The starting design is an antibody Fv that sits against the bulb-type lectin domain of the Arabidopsis thaliana G-type lectin S-receptor-like serine/threonine-protein kinase At5g35370. All structures and binding effects here are predicted, not measured.

Starting design: VH: QVQLVQSGAEVKKPGASVKVSCKASGYKVTSYVMEWVRQAPRQGLEWMGEIIPYFNGERLNQKFKDRVTMTRDTSTSTVYMELSSLRSEDTAVYYCARENESDAFAYWGQGTLVTVSS VL: DIVMTQTPLSLSVTPGQPASISCRSSQSLLYLLYGTGLYWYLHKPGQPPQLLIYEASNRASGVPDRFSGSGSGTDFTLKISRVEAEDVGVYYCMQNLTLPYTFGGGTKVEIK

Target: TASNLRFVDSSKGAFLLSRNSIFKAGLFSPGGDDSSTGFYFSVVHVDSGSTIWSSNRDSPVSSSGTMNLTPQGISVIEDGKSQIPVWSTPVLASPVKSLRLTDAGNLLLLDHLNVSLWESFD

Computed backbone of the complex, before any changes:
Amino acid sequence: TASNLRFVDSSKGAFLLSRNSIFKAGLFSPGGDDSSTGFYFSVVHVDSGSTIWSSNRDSPVSSSGTMNLTPQGISVIEDGKSQIPVWSTPVLASPVKSLRLTDAGNLLLLDHLNVSLWESFD
Amino acid sequence: QVQLVQSGAEVKKPGASVKVSCKASGYKVTSYVMEWVRQAPRQGLEWMGEIIPYFNGERLNQKFKDRVTMTRDTSTSTVYMELSSLRSEDTAVYYCARENESDAFAYWGQGTLVTVSS
Amino acid sequence: DIVMTQTPLSLSVTPGQPASISCRSSQSLLYLLYGTGLYWYLHKPGQPPQLLIYEASNRASGVPDRFSGSGSGTDFTLKISRVEAEDVGVYYCMQNLTLPYTFGGGTKVEIK
Repeated sequence: TASNLRFVDSSKGAFLLSRNSIFKAGLFSPGGDDSSTGFYFSVVHVDSGSTIWSSNRDSPVSSSGTMNLTPQGISVIEDGKSQIPVWSTPVLASPVKSLRLTDAGNLLLLDHLNVSLWESFD
Repeated sequence: QVQLVQSGAEVKKPGASVKVSCKASGYKVTSYVMEWVRQAPRQGLEWMGEIIPYFNGERLNQKFKDRVTMTRDTSTSTVYMELSSLRSEDTAVYYCARENESDAFAYWGQGTLVTVSS
Repeated sequence: DIVMTQTPLSLSVTPGQPASISCRSSQSLLYLLYGTGLYWYLHKPGQPPQLLIYEASNRASGVPDRFSGSGSGTDFTLKISRVEAEDVGVYYCMQNLTLPYTFGGGTKVEIK
């Protein structure tokens, strides 16, 4: 279960916004809402639309895909029978307490002491 | 542990420029925003601007319009602040500070005294 | 620019007694999705500033629990329940809601 997430709910799905509003993270399709290109869990520069980081580069998901946050990390799953993630964070040193998108555009998984367990800019 | 080590004190004449360095260790310099804050003698703290090092992008206090440039060199893990057209009012201690995971200025350099005198 | 007004300008406190510092902003510091863009820093003589409180009420790592922050909107307070010798310095509030980020004028705390 996720904590400390800051979502903007919209008709296009929920996403995480950095405090400075320069970056957003979520399941996005390059070039907009065209489902023919698939969806990627990614960090995007809001004003330019440029993708800064993407988790599932080789394995896009459909509009039914999900991003799941658990104490074990992040996984991206295509909704279906398999339930095998198309991408997941590696094994982490301790349980995840929160997910944060910083003003630098860096996506972080934090433990209960706010120590970084994983970061997208690695 | 995160450390920010700044360049040494400088004495400059009016009209000159100064470039202060801030060398980061204990983390990847592109991972967090770096802030610059100064304090003139007997004055409070004043925010000068910030750099988002991943993009080499800067956001500046308009007070310093055209006089401040912030850059970084990822190969040396160093961020720079350059202030040009120095005036006596620019005499101050200049600090770099890194944002943390909560976007607070949690880690500070030791400060660099810049003295502008004729 | 958001103007941050601190009162008092200075405090002289008997050791072990409480202290309270007020910070008022010229506009609300509430982020709809973030809470409050209000921070407290302590600048001790001979040291760089240090973070005490983030997002109005959260103590930074390593900050003693005698420090607490409160307030919302435009009115904020930093309290020290029992002032100790190491608490001497100038306290600053800061906002990061809009550019430029701005600090209050500072409150000097001394032991009498």

H: and L: mark the binder's heavy and light chains, each numbered sequentially; target residues have no prefix. H:Ile52, H:Tyr54 and H:Phe55 cover a hydrophobic patch that includes Phe23, Ile52 and Phe121. CDR-H3 reaches Arg100 and Leu108, while the light chain gathers around Arg19. Each candidate is compared with the template, the best design so far.

## Candidate 1

Q: Indicate whether H:Ser31Lys + H:Phe55Ile + H:Ser102Phe raises, lowers, or preserves predicted binding.

A: Raises it, and this becomes the template. H:Lys31 replaces serine's hydrogen bond to Glu119 with a salt bridge and leans on Phe121. H:Ile55 keeps Phe23 and trades Ile52 for His45. H:Phe102 covers Arg100, Leu110 and Asn114, where serine hardly reached. Any of these swaps may contribute.

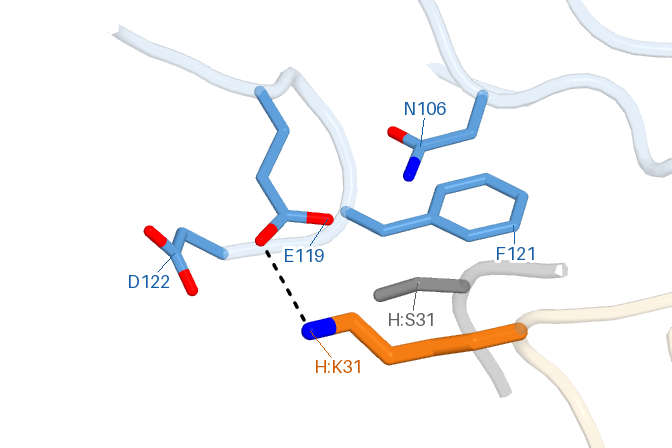
H:Ser31Lys near Glu119 and Phe121, with the old side chain gray, the new one orange and target residues blue. Here and below, any dashes link polar atoms that lie close in one sampled model; only those that persist from model to model count as bonds in the text.

## Candidate 2

Q: If H:Gly57Leu + L:Thr98Gln were made, would binding suffer?

A: No, it is predicted to hold steady, so the template stays. H:Leu57 gains contact with Ile22 as H:Arg59 loses it, perhaps an even trade. Neither residue at L:98 engages the target.

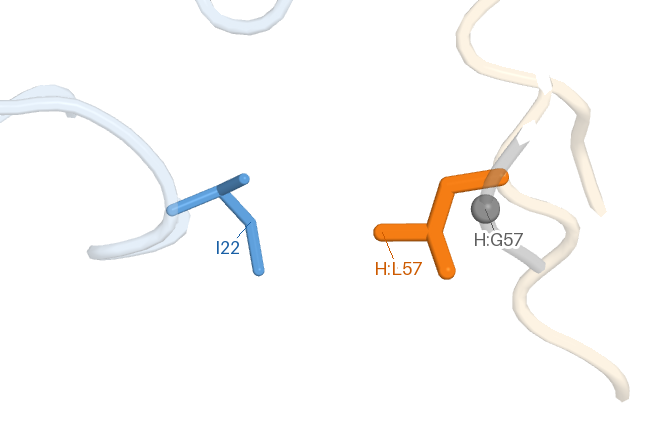
H:Gly57Leu beside Ile22.

## Candidate 3

Q: Is H:Lys31Tyr + H:Tyr32Ile + H:Glu50Leu + L:Glu55Ala worth making?

A: Probably not; predicted binding falls sharply, and the template stays. The swaps remove salt bridges from H:Lys31 to Glu119 and from L:Glu55 to Arg19 and Arg100. No reliable pose emerges, so the cause is uncertain.

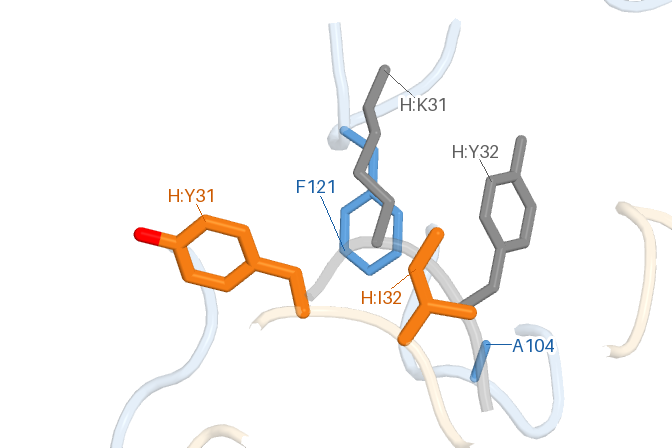
H:Lys31Tyr + H:Tyr32Ile near Ala104 and Phe121, with the old binder laid onto the new pose.

## Candidate 4

Q: Does H:Glu101His + H:Phe102Ser + L:Leu33Gly raise, lower, or preserve predicted binding?

A: Preserves it, and the template stays. H:His101 keeps the Leu108 contact, H:Ser102 hydrogen-bonds to Arg100 and Asn114, and L:Gly33 exchanges Leu17 for backbone hydrogen bonds with Asn4 and Leu5. These polar contacts may offset the lost packing.

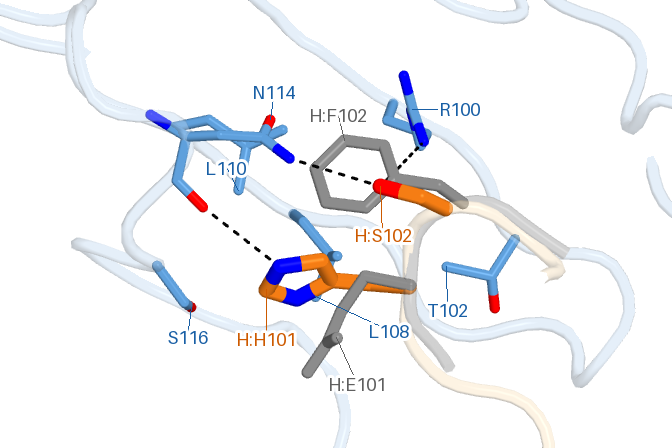
H:Glu101His + H:Phe102Ser among Arg100, Leu108, Leu110 and Asn114.

## Candidate 5

Q: If H:Asp103Gly + L:Tyr31His were made, would binding suffer?

A: No, it is predicted to improve, and both swaps are kept. H:Asp103 bridges to Arg19 and Arg100 but crowds the target's own Asp103. Glycine plausibly relieves that repulsion, and H:Glu99 picks up a bridge to Arg19. L:His31 only grazes Arg19, where tyrosine rested.

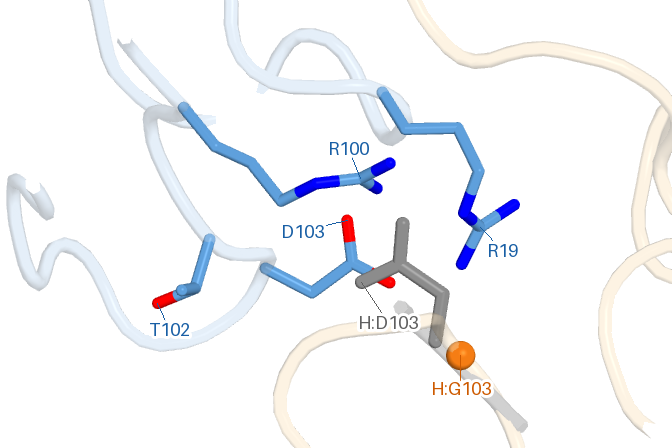
H:Asp103Gly near the target's Arg19, Arg100 and Asp103.

## Candidate 6

Q: Consider H:Lys31Ala + H:Val33Ile + H:Ile52Phe + L:Leu33Ile. Worth it?

A: Probably not; a large loss is predicted, and the template stays. H:Ala31 touches Phe121 but cannot bridge to Glu119, and the light chain loses contacts with Arg19. The larger H:Ile33 and H:Phe52 find no new partners, while L:Ile33 remains peripheral. Lost charge pairing and added bulk are both plausible causes.

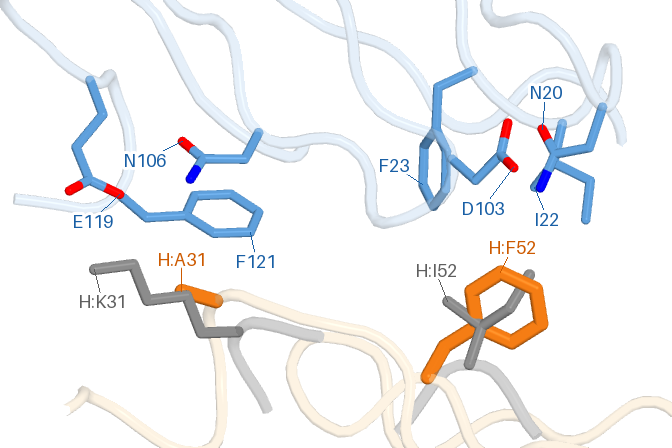
H:Ile52Phe + H:Lys31Ala with Ile22, Phe23, Glu119 and Phe121.

## Candidate 7

Q: Indicate whether H:Tyr54His + H:Glu101Asp + L:Thr98Gln raises, lowers, or preserves predicted binding.

A: Preserves it, leaving the template unchanged. H:His54 loses tyrosine's hydrogen bond to the Ile52 backbone but lies against Ile52 and Phe121. H:Asp101 keeps Leu108 and adds Thr102 and a backbone hydrogen bond to Arg100. L:Gln98 has no lasting partner.

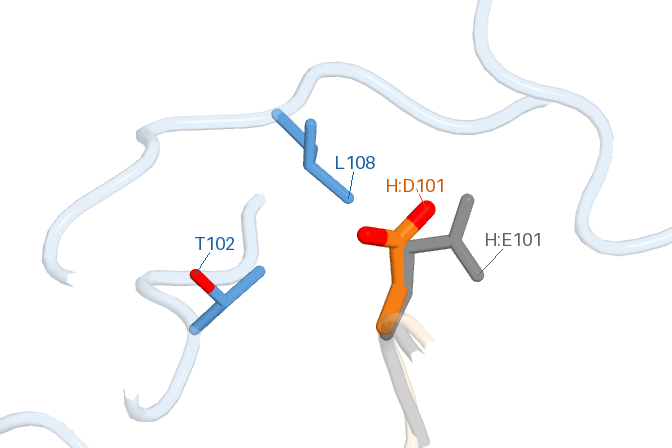
H:Glu101Asp beside Thr102 and Leu108.

## Candidate 8

Q: If H:Lys31Ala + H:Tyr54His + H:Glu101Asp were made, would binding suffer?

A: Yes, predicted binding suffers greatly, and the template stays. The pose changes, putting H:Ala31 by Asn20 and H:His54 by Ile22 and Asp47. Candidate 7 tolerates the latter two swaps, so the likely cause is losing H:Lys31 and its hold on Glu119.

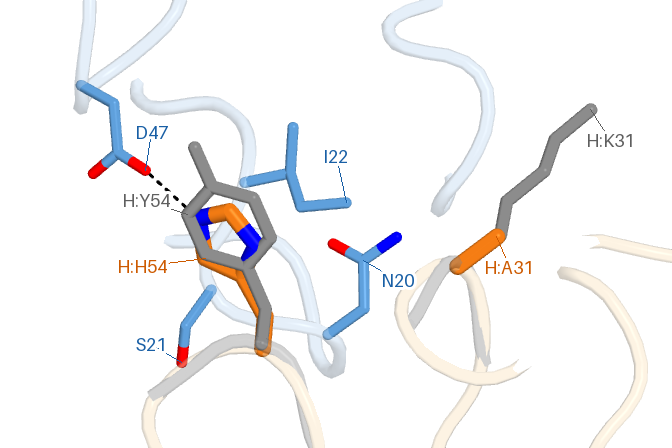
H:Lys31Ala + H:Tyr54His near Asn20, Ile22 and Asp47, with the old binder laid onto the new pose.

## Candidate 9

Q: Is H:Tyr54His + H:Glu101His worth making?

A: Not for binding; little change is expected, and the template stays. Position H:54 shifts from Ile52 to Phe121, and H:His101 adds Thr102 to the Leu108 contact. Negative charge at H:101 appears unnecessary, fitting these uncharged neighbors.

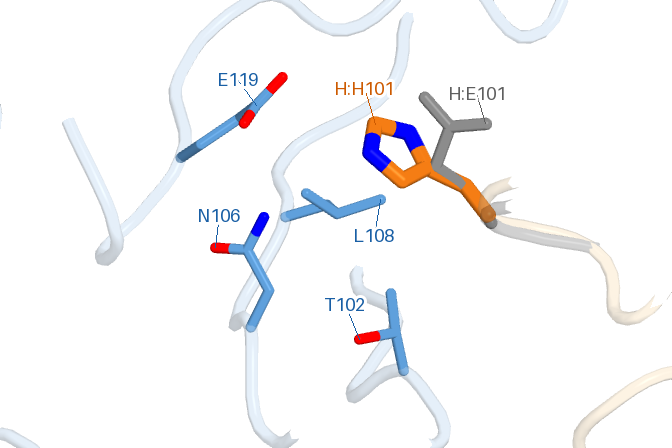
H:Glu101His beside Thr102 and Leu108.

## Candidate 10

Q: Does H:Gly57Leu + H:Glu101Asp + L:Leu33Ile + L:Gly37Leu raise, lower, or preserve predicted binding?

A: Raises it slightly, giving a new template. Where glycines made no steady contact, H:Leu57 meets Ile22 and L:Leu37 meets Arg19. L:Ile33 settles against Leu16, and H:Asp101 adds Thr102. Extra packing may explain the gain, though no swap is isolated.

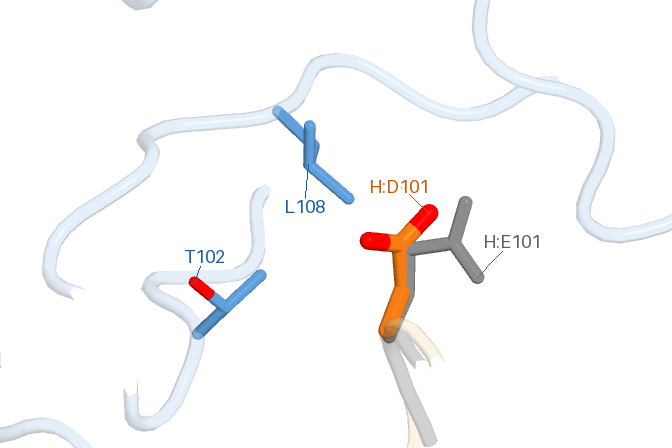
H:Glu101Asp with Thr102 and Leu108.

## Candidate 11

Q: If L:Glu55Trp + L:Asn58Leu were made, would binding suffer?

A: No, it is expected to hold steady, and the template stays. L:Trp55 gives up the Arg100 salt bridge, and L:58 remains unengaged. That bridge may be dispensable, or offset by a new one between H:Lys31 and Asp122.

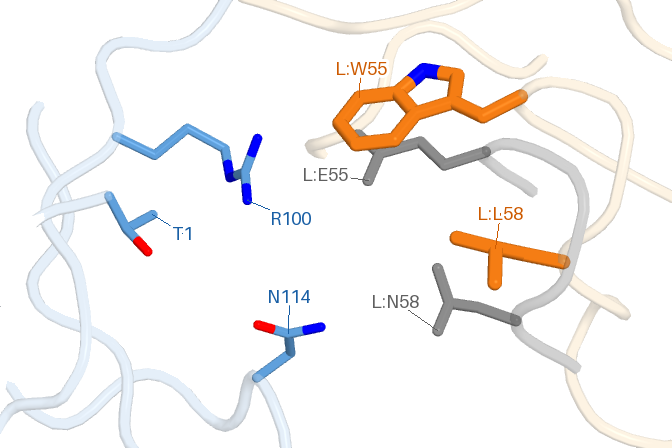
L:Glu55Trp + L:Asn58Leu near Arg100 and Asn114.

## Candidate 12

Q: Consider H:Ile52Phe + H:Phe102Asn. Worth it?

A: Probably not; binding is predicted to fall, so the template stays. H:Phe52 keeps Ile22 and Phe23. H:Asn102 loses Arg100, Leu110 and Asn114 without the hydrogen bonds serine makes in candidate 4. That loss, or bulk at H:52, could be responsible.

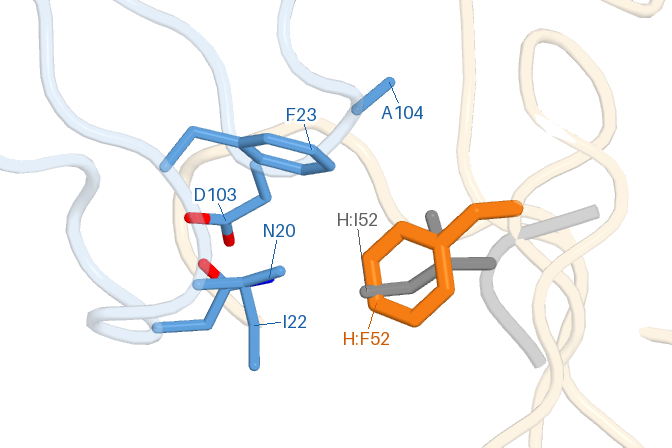
H:Ile52Phe beside Ile22 and Phe23.

## Candidate 13

Q: Indicate whether H:Lys31Val + L:Ile33Phe + L:Tyr34Lys + L:Leu97Gln raises, lowers, or preserves predicted binding.

A: Lowers it, and the template stays. H:Val31 forfeits the Glu119 bridge, L:Phe33 leaves Leu16, and L:Lys34 loses Leu17 while bringing positive charge near Arg100. Each may hurt. L:Gln97 gives up only a glancing contact with Arg19.

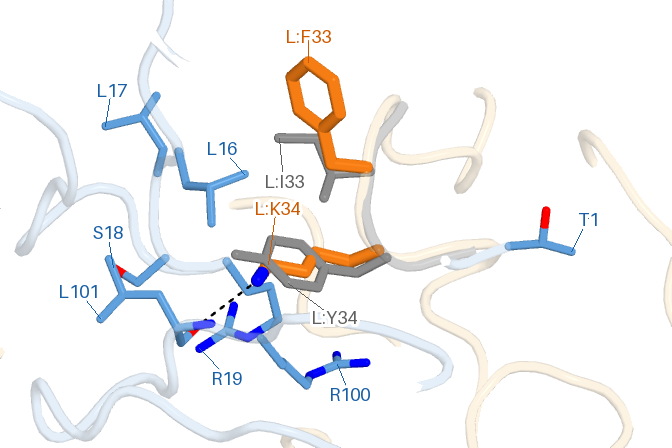
L:Tyr34Lys + L:Ile33Phe near Leu16, Leu17, Arg19 and Arg100.

## Candidate 14

Q: If H:Arg59Ile + H:Glu99Lys + H:Gly103Asn + L:Tyr34Glu were made, would binding suffer?

A: No, predicted binding holds steady, and the template stays. H:Ile59 removes a positive charge near Arg19, but H:Lys99 adds one, bridging to Asp103 instead. H:Asn103 reaches Thr1, and L:Glu34 takes over the Arg100 bridge from L:Glu55. The trades seem to cancel.

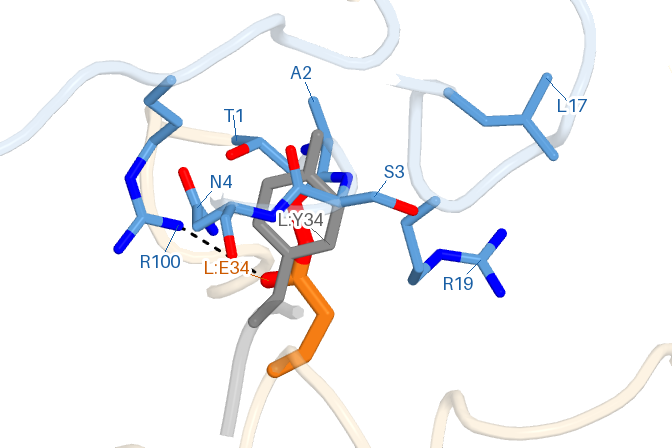
L:Tyr34Glu among Ser3, Asn4, Arg19 and Arg100.

## The final design

Candidate 10 is the best overall. It also carries the swaps of candidates 1 and 5, and is predicted to bind far better than the start.

Final design: VH: QVQLVQSGAEVKKPGASVKVSCKASGYKVTKYVMEWVRQAPRQGLEWMGEIIPYINLERLNQKFKDRVTMTRDTSTSTVYMELSSLRSEDTAVYYCARENDFGAFAYWGQGTLVTVSS VL: DIVMTQTPLSLSVTPGQPASISCRSSQSLLHLIYGTLLYWYLHKPGQPPQLLIYEASNRASGVPDRFSGSGSGTDFTLKISRVEAEDVGVYYCMQNLTLPYTFGGGTKVEIK

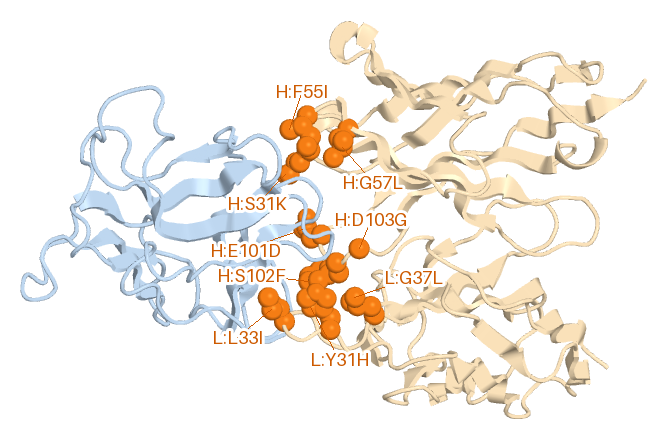
The final complex, with the target pale blue, the binder pale orange and changed side chains as orange spheres.

The predictions most clearly favor lysine at H:31, paired with Glu119 and lying against Phe121. With less certainty, since swaps come in groups, they favor aliphatic side chains at H:52, H:55 and H:57 over Ile22 and Phe23, phenylalanine at H:102, and an uncharged H:103. Around Arg19, the favored design places H:Glu99, L:Tyr34 and L:Leu37, though charges there can be rearranged together. H:54 accepts tyrosine or histidine, and H:101 accepts glutamate, aspartate or histidine.

The predictions disfavor every candidate that replaces H:Lys31. More tentatively, they argue against phenylalanine at H:52, asparagine at H:102, and lysine at L:34 beside Arg100.